# Recognition of a YbaB/EbfC family protein by a helical minibinder

The starting design is a 77-residue minibinder that lies against its target, a YbaB/EbfC family DNA-binding protein from Mycobacteroides, mainly through its first and third helices. All structures and binding outcomes described here come from computation, not measurement.

Target sequence: MKGLPKQQLDGLSALLNVAYEYAEKVDNYSASSLEDEPIQVSINGKGKITNCEMRQGLQRELTATELSEAFTDAIDGMSRRAEVECIEMLDEMRKQSQAIASKFEHSAEYGSALASLGGFKTAGG

Starting design: LKEIKKLLKEIKKAMKKEDIKALEIIDKKLPKLQEEVEEEMEEDGPTISTIAAAALIPFAKGIVQFLLNRLKKMKAQ

A model of the two together, with the target as the first chain:
Amino acid sequence: MKGLPKQQLDGLSALLNVAYEYAEKVDNYSASSLEDEPIQVSINGKGKITNCEMRQGLQRELTATELSEAFTDAIDGMSRRAEVECIEMLDEMRKQSQAIASKFEHSAEYGSALASLGGFKTAGG
Amino acid sequence: LKEIKKLLKEIKKAMKKEDIKALEIIDKKLPKLQEEVEEEMEEDGPTISTIAAAALIPFAKGIVQFLLNRLKKMKAQ
Repeated sequence: MKGLPKQQLDGLSALLNVAYEYAEKVDNYSASSLEDEPIQVSINGKGKITNCEMRQGLQRELTATELSEAFTDAIDGMSRRAEVECIEMLDEMRKQSQAIASKFEHSAEYGSALASLGGFKTAGG
Repeated sequence: LKEIKKLLKEIKKAMKKEDIKALEIIDKKLPKLQEEVEEEMEEDGPTISTIAAAALIPFAKGIVQFLLNRLKKMKAQ
């Protein structure tokens, strides 16, 4: 008798799937420094350093102060790269959500409502 | 982030079953989770996990609210 129209159910399921896939990408995120960098840092999606290795011989090329600065710079560099990639992944989810919502504009009056539900973005943002 | 993935699955399951009570339980959990994420961002700064959570929670809340309003209207008729 009563139930959600199939098009609404399919649209909402697709939106939930996109959100779940984004969460999976974030959960499995990892980034590592390039092999030619003097200090190699790996981080995960929680911002934790999962590996940190120094090129063999670097401690003989640098003073203790220079070595300390090199570690700091390597960690900061990976943190900035991860932040940029996070913004890109979020933008991809936003685009996928908008594409899904736009498909429902022609099938039901809920198309604008689904776009509002997909509005996890900040105003003006 | 595991909590949000679990909630997303629960929302989809409750939607298919038209389970208003399950959706109401989820609706109560989302504000609490949002507060936890906001606190983590203020204390530790934004991370990939907290940025993702901050975006997913309003998204899930909107879907749950839409579903609750729709299903309650349908049952009242």

Both binder helices rest on the target helix that runs from around Gln8 to Asp27. The first offers Leu8, Ile11 and Met15 to its largely nonpolar face, while binder Lys5 forms salt bridges with target Glu24 and Asp27. The third extends from Ile48 and Ser49, beside target Gly45, to Met74, near the target's N-terminus.

Each design is compared with the parent sequence, the best one found up to that point.

## I48M and R70Q

With I48M and R70Q, at opposite ends of the third helix, predicted affinity is essentially unchanged. Like the isoleucine, binder Met48 sits among target Val26, Tyr29, Gly45, Ala82 and Cys86, but its longer chain also reaches Glu85 and Met89. Binder Arg70 rests on target Leu4, whereas glutamine only grazes Leu4 and Gln8. A gain and a loss may cancel, or both may be negligible. Neither replacement is kept.

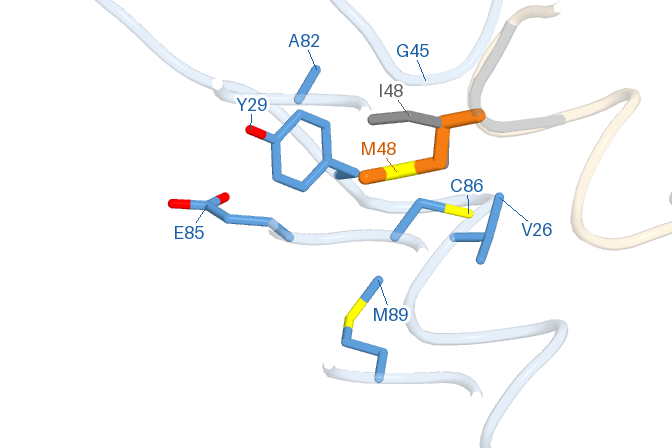
I48M among target Val26, Tyr29, Cys86 and Met89, with the old side chain in gray, the new one in orange and target residues in blue. Throughout, dashed lines are the polar contacts of just the one model drawn; the text follows the consensus of the predictions, so the two can differ.

## L1P

L1P, at the binder's N-terminus, gives a better predicted binder. Leucine lies against target Ala23, Val26 and Asp27, which proline only brushes, so the contacts do not explain the gain. Proline often suits the start of a helix and may help order this end. This design becomes the parent sequence.

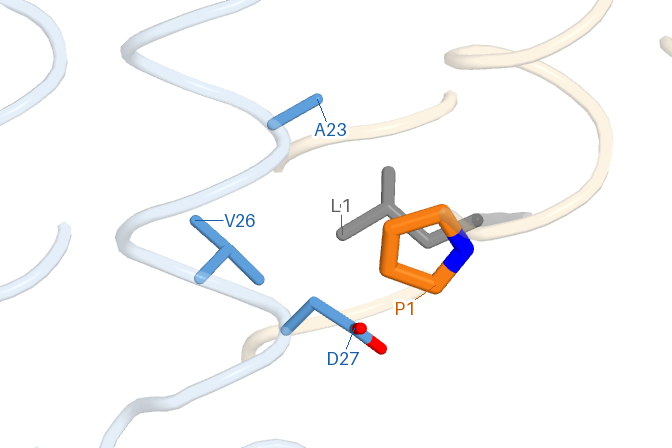
L1P beside target Ala23, Val26 and Asp27.

## S49K and L71V

The third-helix replacements S49K and L71V leave the modelled interaction about as strong as before. Binder Ser49 hydrogen-bonds to the backbone of target Gly45, while lysine makes only glancing contact there. Shortening binder Leu71 to valine removes its contact with target Leu4. These interactions at the ends of the interface appear dispensable, but the parent sequence stays.

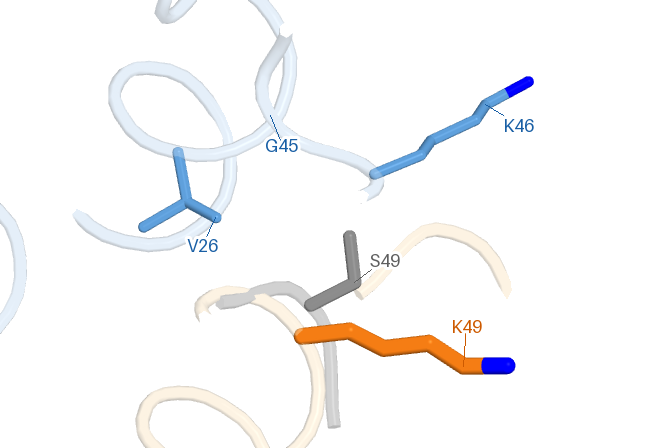
S49K near target Val26, Gly45 and Lys46.

## P58R and M74Q

Combining P58R and M74Q in the third helix makes little difference to predicted affinity. Binder Arg58 reaches target Ser116, where proline has no lasting contact. Gln74 trades methionine's packing on target Gly3 and Leu4 for a hydrogen bond to the Gly3 backbone. Elsewhere, binder Arg70 gains a salt bridge with target Glu109, and binder Ile63 loses target Leu16. The new polar interactions may merely offset lost packing, and the pair is dropped.

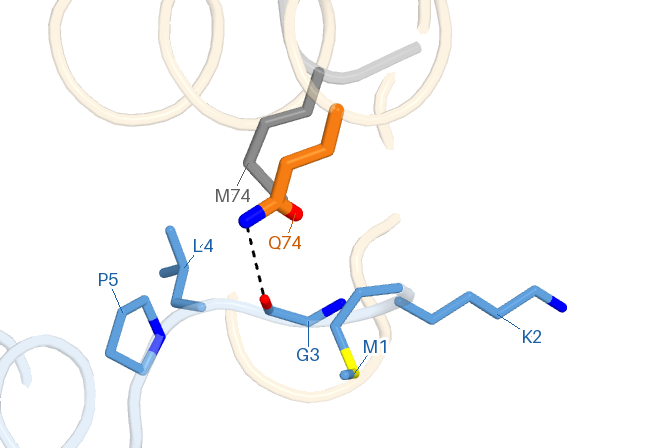
M74Q beside target Lys2, Gly3, Leu4 and Pro5.

## K2I and I48M

The modelled interaction gets stronger with K2I and I48M. In the first helix, binder Lys2 skims target Asp27, and isoleucine has no persistent contact. Met48 again extends to target Glu85 and Met89, and now forms a backbone hydrogen bond with Gly45. Binder Phe66 also picks up target Ala113.

A fuller fit at position 48 is a plausible cause, yet I48M brings no gain when paired with R70Q, so neither replacement can be credited alone. Both enter the parent sequence.

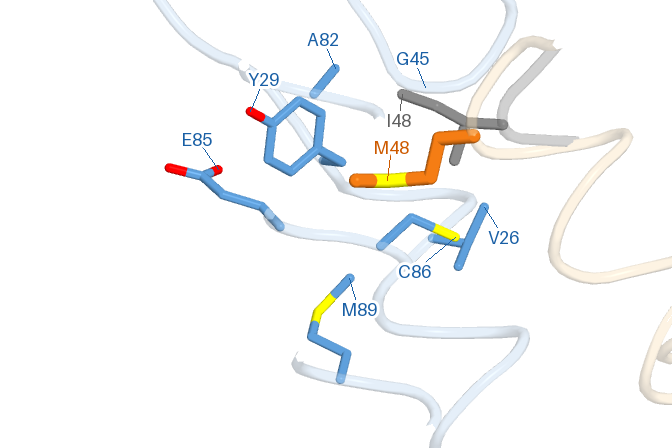
I48M with target Val26, Tyr29, Gly45, Glu85, Cys86 and Met89.

## L56V and I63V

L56V and I63V, in the middle of the third helix, yield a comparable predicted binder. Binder Leu56 spans target Ala19, Tyr22, Ala23 and Met93, but valine retains only Tyr22. Val63 keeps target Leu16 and gives up Leu117. Meanwhile binder Ile4 meets target Ala23 and binder Phe59 meets target Leu16, so neighbors may compensate for the smaller side chains. The parent sequence is retained.

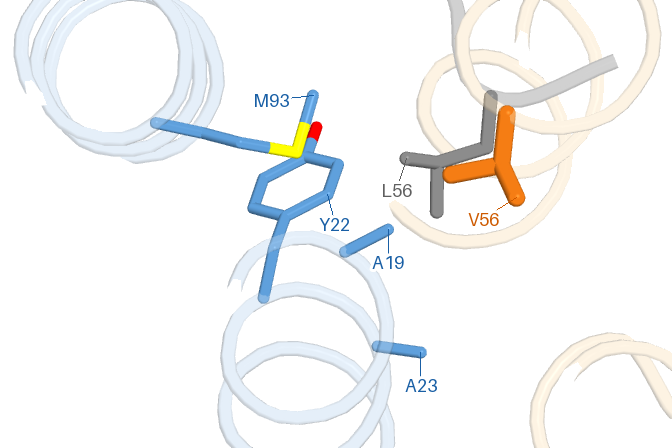
L56V facing target Ala19, Tyr22, Ala23 and Met93.

## F59M

Predicted affinity holds steady with F59M. In this central position of the third helix, phenylalanine contacts target Leu15, Ala19 and Phe120, and methionine keeps the first two while exchanging Phe120 for Leu117. Binder Phe66 shifts from target Ala113 toward Glu109 and Tyr110. The site seems to accept nonpolar bulk without requiring a ring. Phe59 remains.

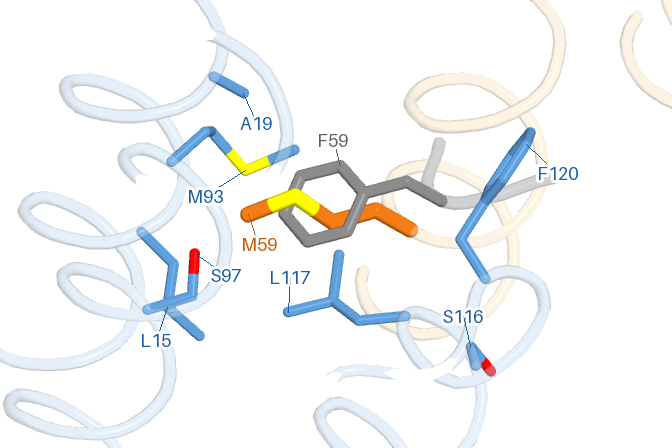
F59M among target Leu15, Ala19, Leu117 and Phe120.

## K12H

K12H, in the first helix, is neither a better nor a poorer predicted binder. Lysine lies across target Leu16 and hydrogen-bonds to Asn17. Histidine also covers Leu16, but touches and hydrogen-bonds to target Ser13 instead. One polar partner apparently serves as well as the other, and Lys12 stays.

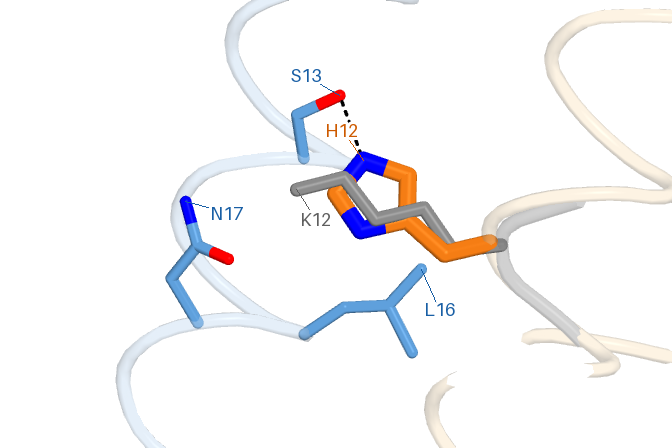
K12H beside target Ser13, Leu16 and Asn17.

## E3K and L33E

E3K in the first helix and L33E in the second have no appreciable effect on predicted affinity. Neither position engages the target consistently, before or after, which probably explains why changes of charge are tolerated. Binder Lys5 does lose its packing against target Asp27. Neither replacement is carried forward.

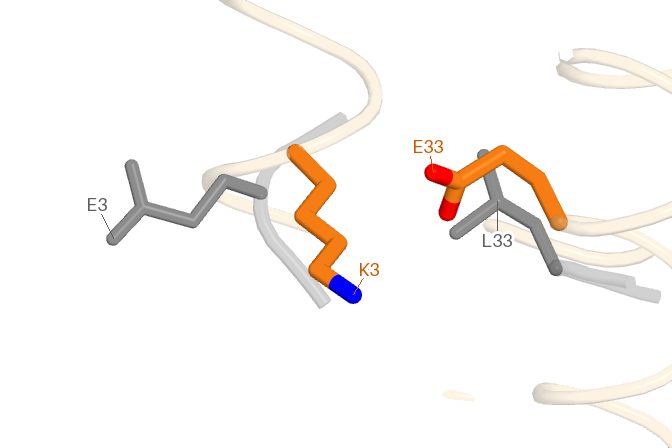
E3K and L33E, with no target residue close enough to be drawn.

## K5Y and P46E

With K5Y and P46E, the modelled interaction is much the same. Binder Tyr5 lies against target Tyr20 and Glu24, but gives up lysine's salt bridges to Glu24 and Asp27. In the loop before the third helix, Glu46 loses proline's faint contact with target Glu83. Binder Met48 and Ala55 also part from target Ala82 and Leu90, respectively. The salt bridges seem inessential, perhaps because aromatic packing substitutes for them. The parent sequence stands.

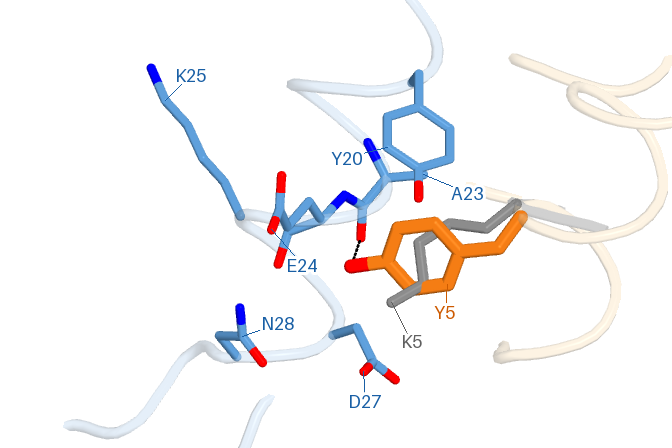
K5Y near target Tyr20, Ala23, Glu24 and Asp27.

## G62Y

G62Y leaves predicted affinity level with that of the parent sequence. This third-helix glycine hardly reaches target Leu117, whereas tyrosine settles against target Ala113. There is evidently room for a large ring, but the added contact brings no clear benefit, and glycine is retained.

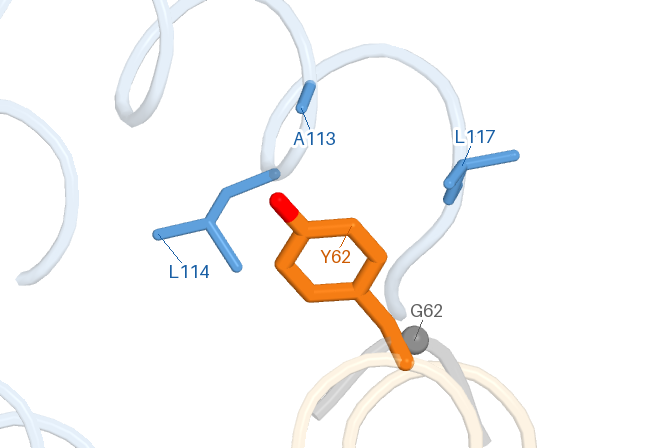
G62Y alongside target Ala113, Leu114 and Leu117.

## L8M and K12R

The first-helix pair L8M and K12R produces a similar predicted binder. Methionine matches leucine's contacts with target Ala19 and Tyr20. Arginine still covers target Leu16 but lacks lysine's hydrogen bond to Asn17. Binder Ile4 and Phe66 gain target Ala23 and Tyr110, respectively. Lysine, histidine and arginine all cover Leu16, suggesting that this matters more at position 12 than a particular hydrogen bond. The pair is not adopted.

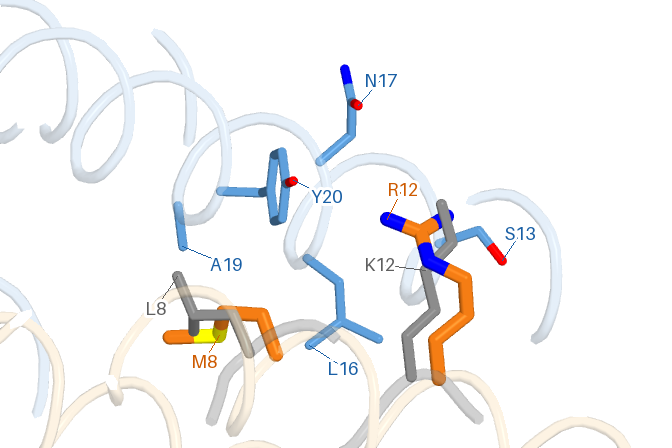
L8M and K12R against target Leu16, Asn17, Ala19 and Tyr20.

## K9E and F66W

Predicted affinity scarcely moves with K9E and F66W. Binder residue 9 leans on target Tyr20 with either charge, probably through its aliphatic stem. In the third helix, tryptophan preserves phenylalanine's contact with target Leu12 but exchanges Ala113 and Leu117 for Gln8 and Glu109. The larger ring seems to relocate the packing without improving it, and the parent sequence is unchanged.

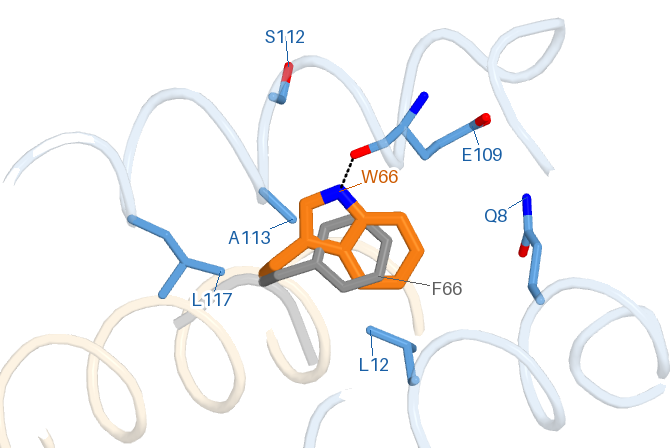
F66W among target Gln8, Leu12, Glu109, Ala113 and Leu117.

## M15E and A52L

M15E and A52L together leave the modelled interaction roughly where it was. Late in the first helix, binder Met15 covers target Leu9, Leu12, Ser13 and Leu16, while glutamate keeps only Leu9. In the third helix, Leu52 adds target Ala23 and Met93 to alanine's partners, Tyr22 and Val26. Its neighbors Ala55 and Leu56 lose target Leu90 and Tyr22, respectively. Opposing effects may be hidden here, and neither replacement is kept.

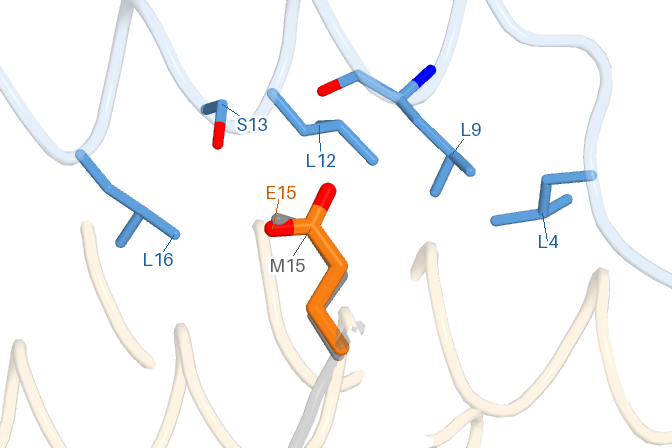
M15E near target Leu9, Leu12, Ser13 and Leu16.

## A55V and R70Q

Predicted affinity is higher with A55V and R70Q, both in the third helix. Valine keeps alanine's contact with target Leu90 and extends to Phe120. At position 70, arginine and glutamine both make only light contact, around target Leu4 and Gln8. Binder Phe66 gains target Tyr110, while binder Met48 loses target Ala82 and Glu85, and binder Leu56 loses target Met93.

Better filling of the nonpolar space beside Leu90 is a reasonable inference, although no design isolates A55V. Both replacements join the parent sequence.

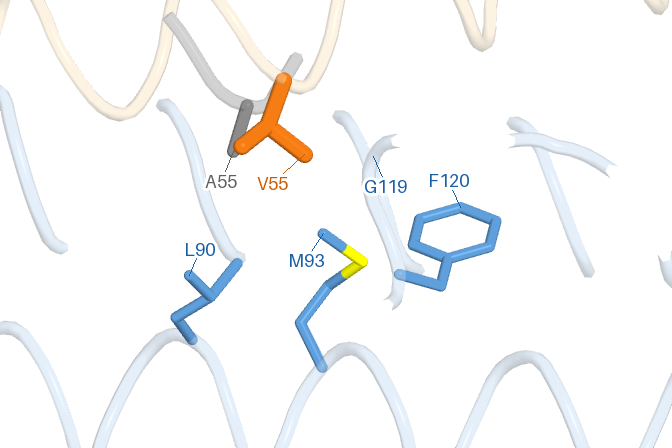
A55V with target Leu90, Met93, Gly119 and Phe120.

## I11R

I11R, in the first helix, gives a much poorer predicted binder. Both side chains contact target Leu16. Binder Lys5 loses packing on target Asp27, but binder Leu56 and Phe59 gain target Met93 and binder Gln70 settles on target Leu4, so the contacts alone do not explain the drop. A charged group may be costly in this nonpolar setting, or may disturb the packing of the binder's own helices. Ile11 stays.

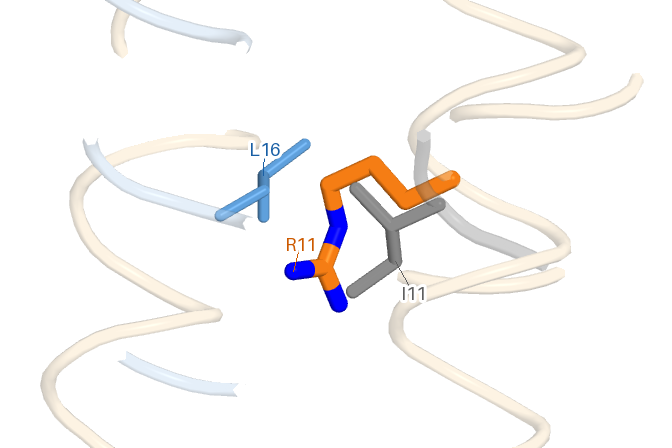
I11R next to target Leu16.

## E18A

With E18A, predicted affinity is about the same. In the loop after the first helix, glutamate rests on target Gly3 and hydrogen-bonds to the Leu4 backbone, whereas alanine only skirts Lys2 and Gly3. Binder Leu67 also loses target Leu12. A hydrogen bond to this probably flexible terminus appears to add little. The parent sequence keeps Glu18.

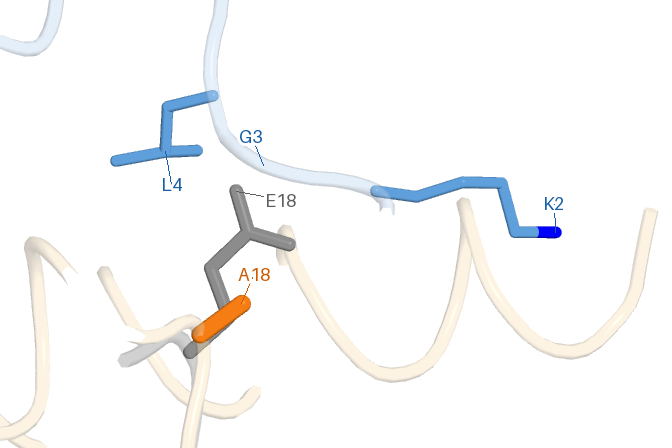
E18A beside target Lys2, Gly3 and Leu4.

## The resulting design and what the target favors

The best design overall carries L1P, K2I, I48M, A55V and R70Q. It is a far better predicted binder than the starting design, and its interface is modelled with confidence.

Final sequence: PIEIKKLLKEIKKAMKKEDIKALEIIDKKLPKLQEEVEEEMEEDGPTMSTIAAAVLIPFAKGIVQFLLNQLKKMKAQ

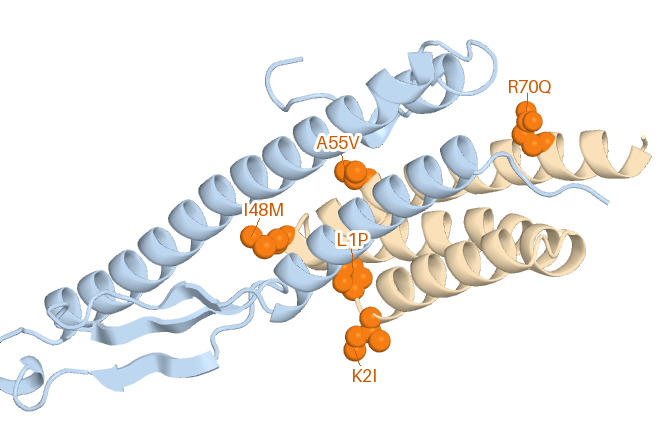
The whole final complex, with the target in pale blue, the binder in pale orange and the side chains that differ from the start as orange spheres.

The predictions favor a continuous nonpolar face along the target's Leu12, Leu15, Leu16, Ala19, Tyr20, Tyr22 and Val26. Binder positions 8, 11 and 15 supply it from the first helix, and 48, 52, 56, 59, 63, 66 and 67 from the third. Several accept alternatives, such as methionine at 8 or 59, valine at 56 and 63, and tryptophan at 66.

The preferred combination has a long, flexible methionine at 48, reaching target Cys86 and Met89, and a compact valine at 55, against target Leu90 and Phe120. Each arrives with a partner replacement, so their individual worth is uncertain. Proline at position 1 is favored over leucine on its own, despite making less contact.

Polar interactions from binder positions 5, 12, 18 and 49 appear negotiable, and extra bulk at 62 brings no predicted gain. The clearest thing to avoid is arginine at binder position 11, where the predictions favor keeping the nonpolar isoleucine against target Leu16.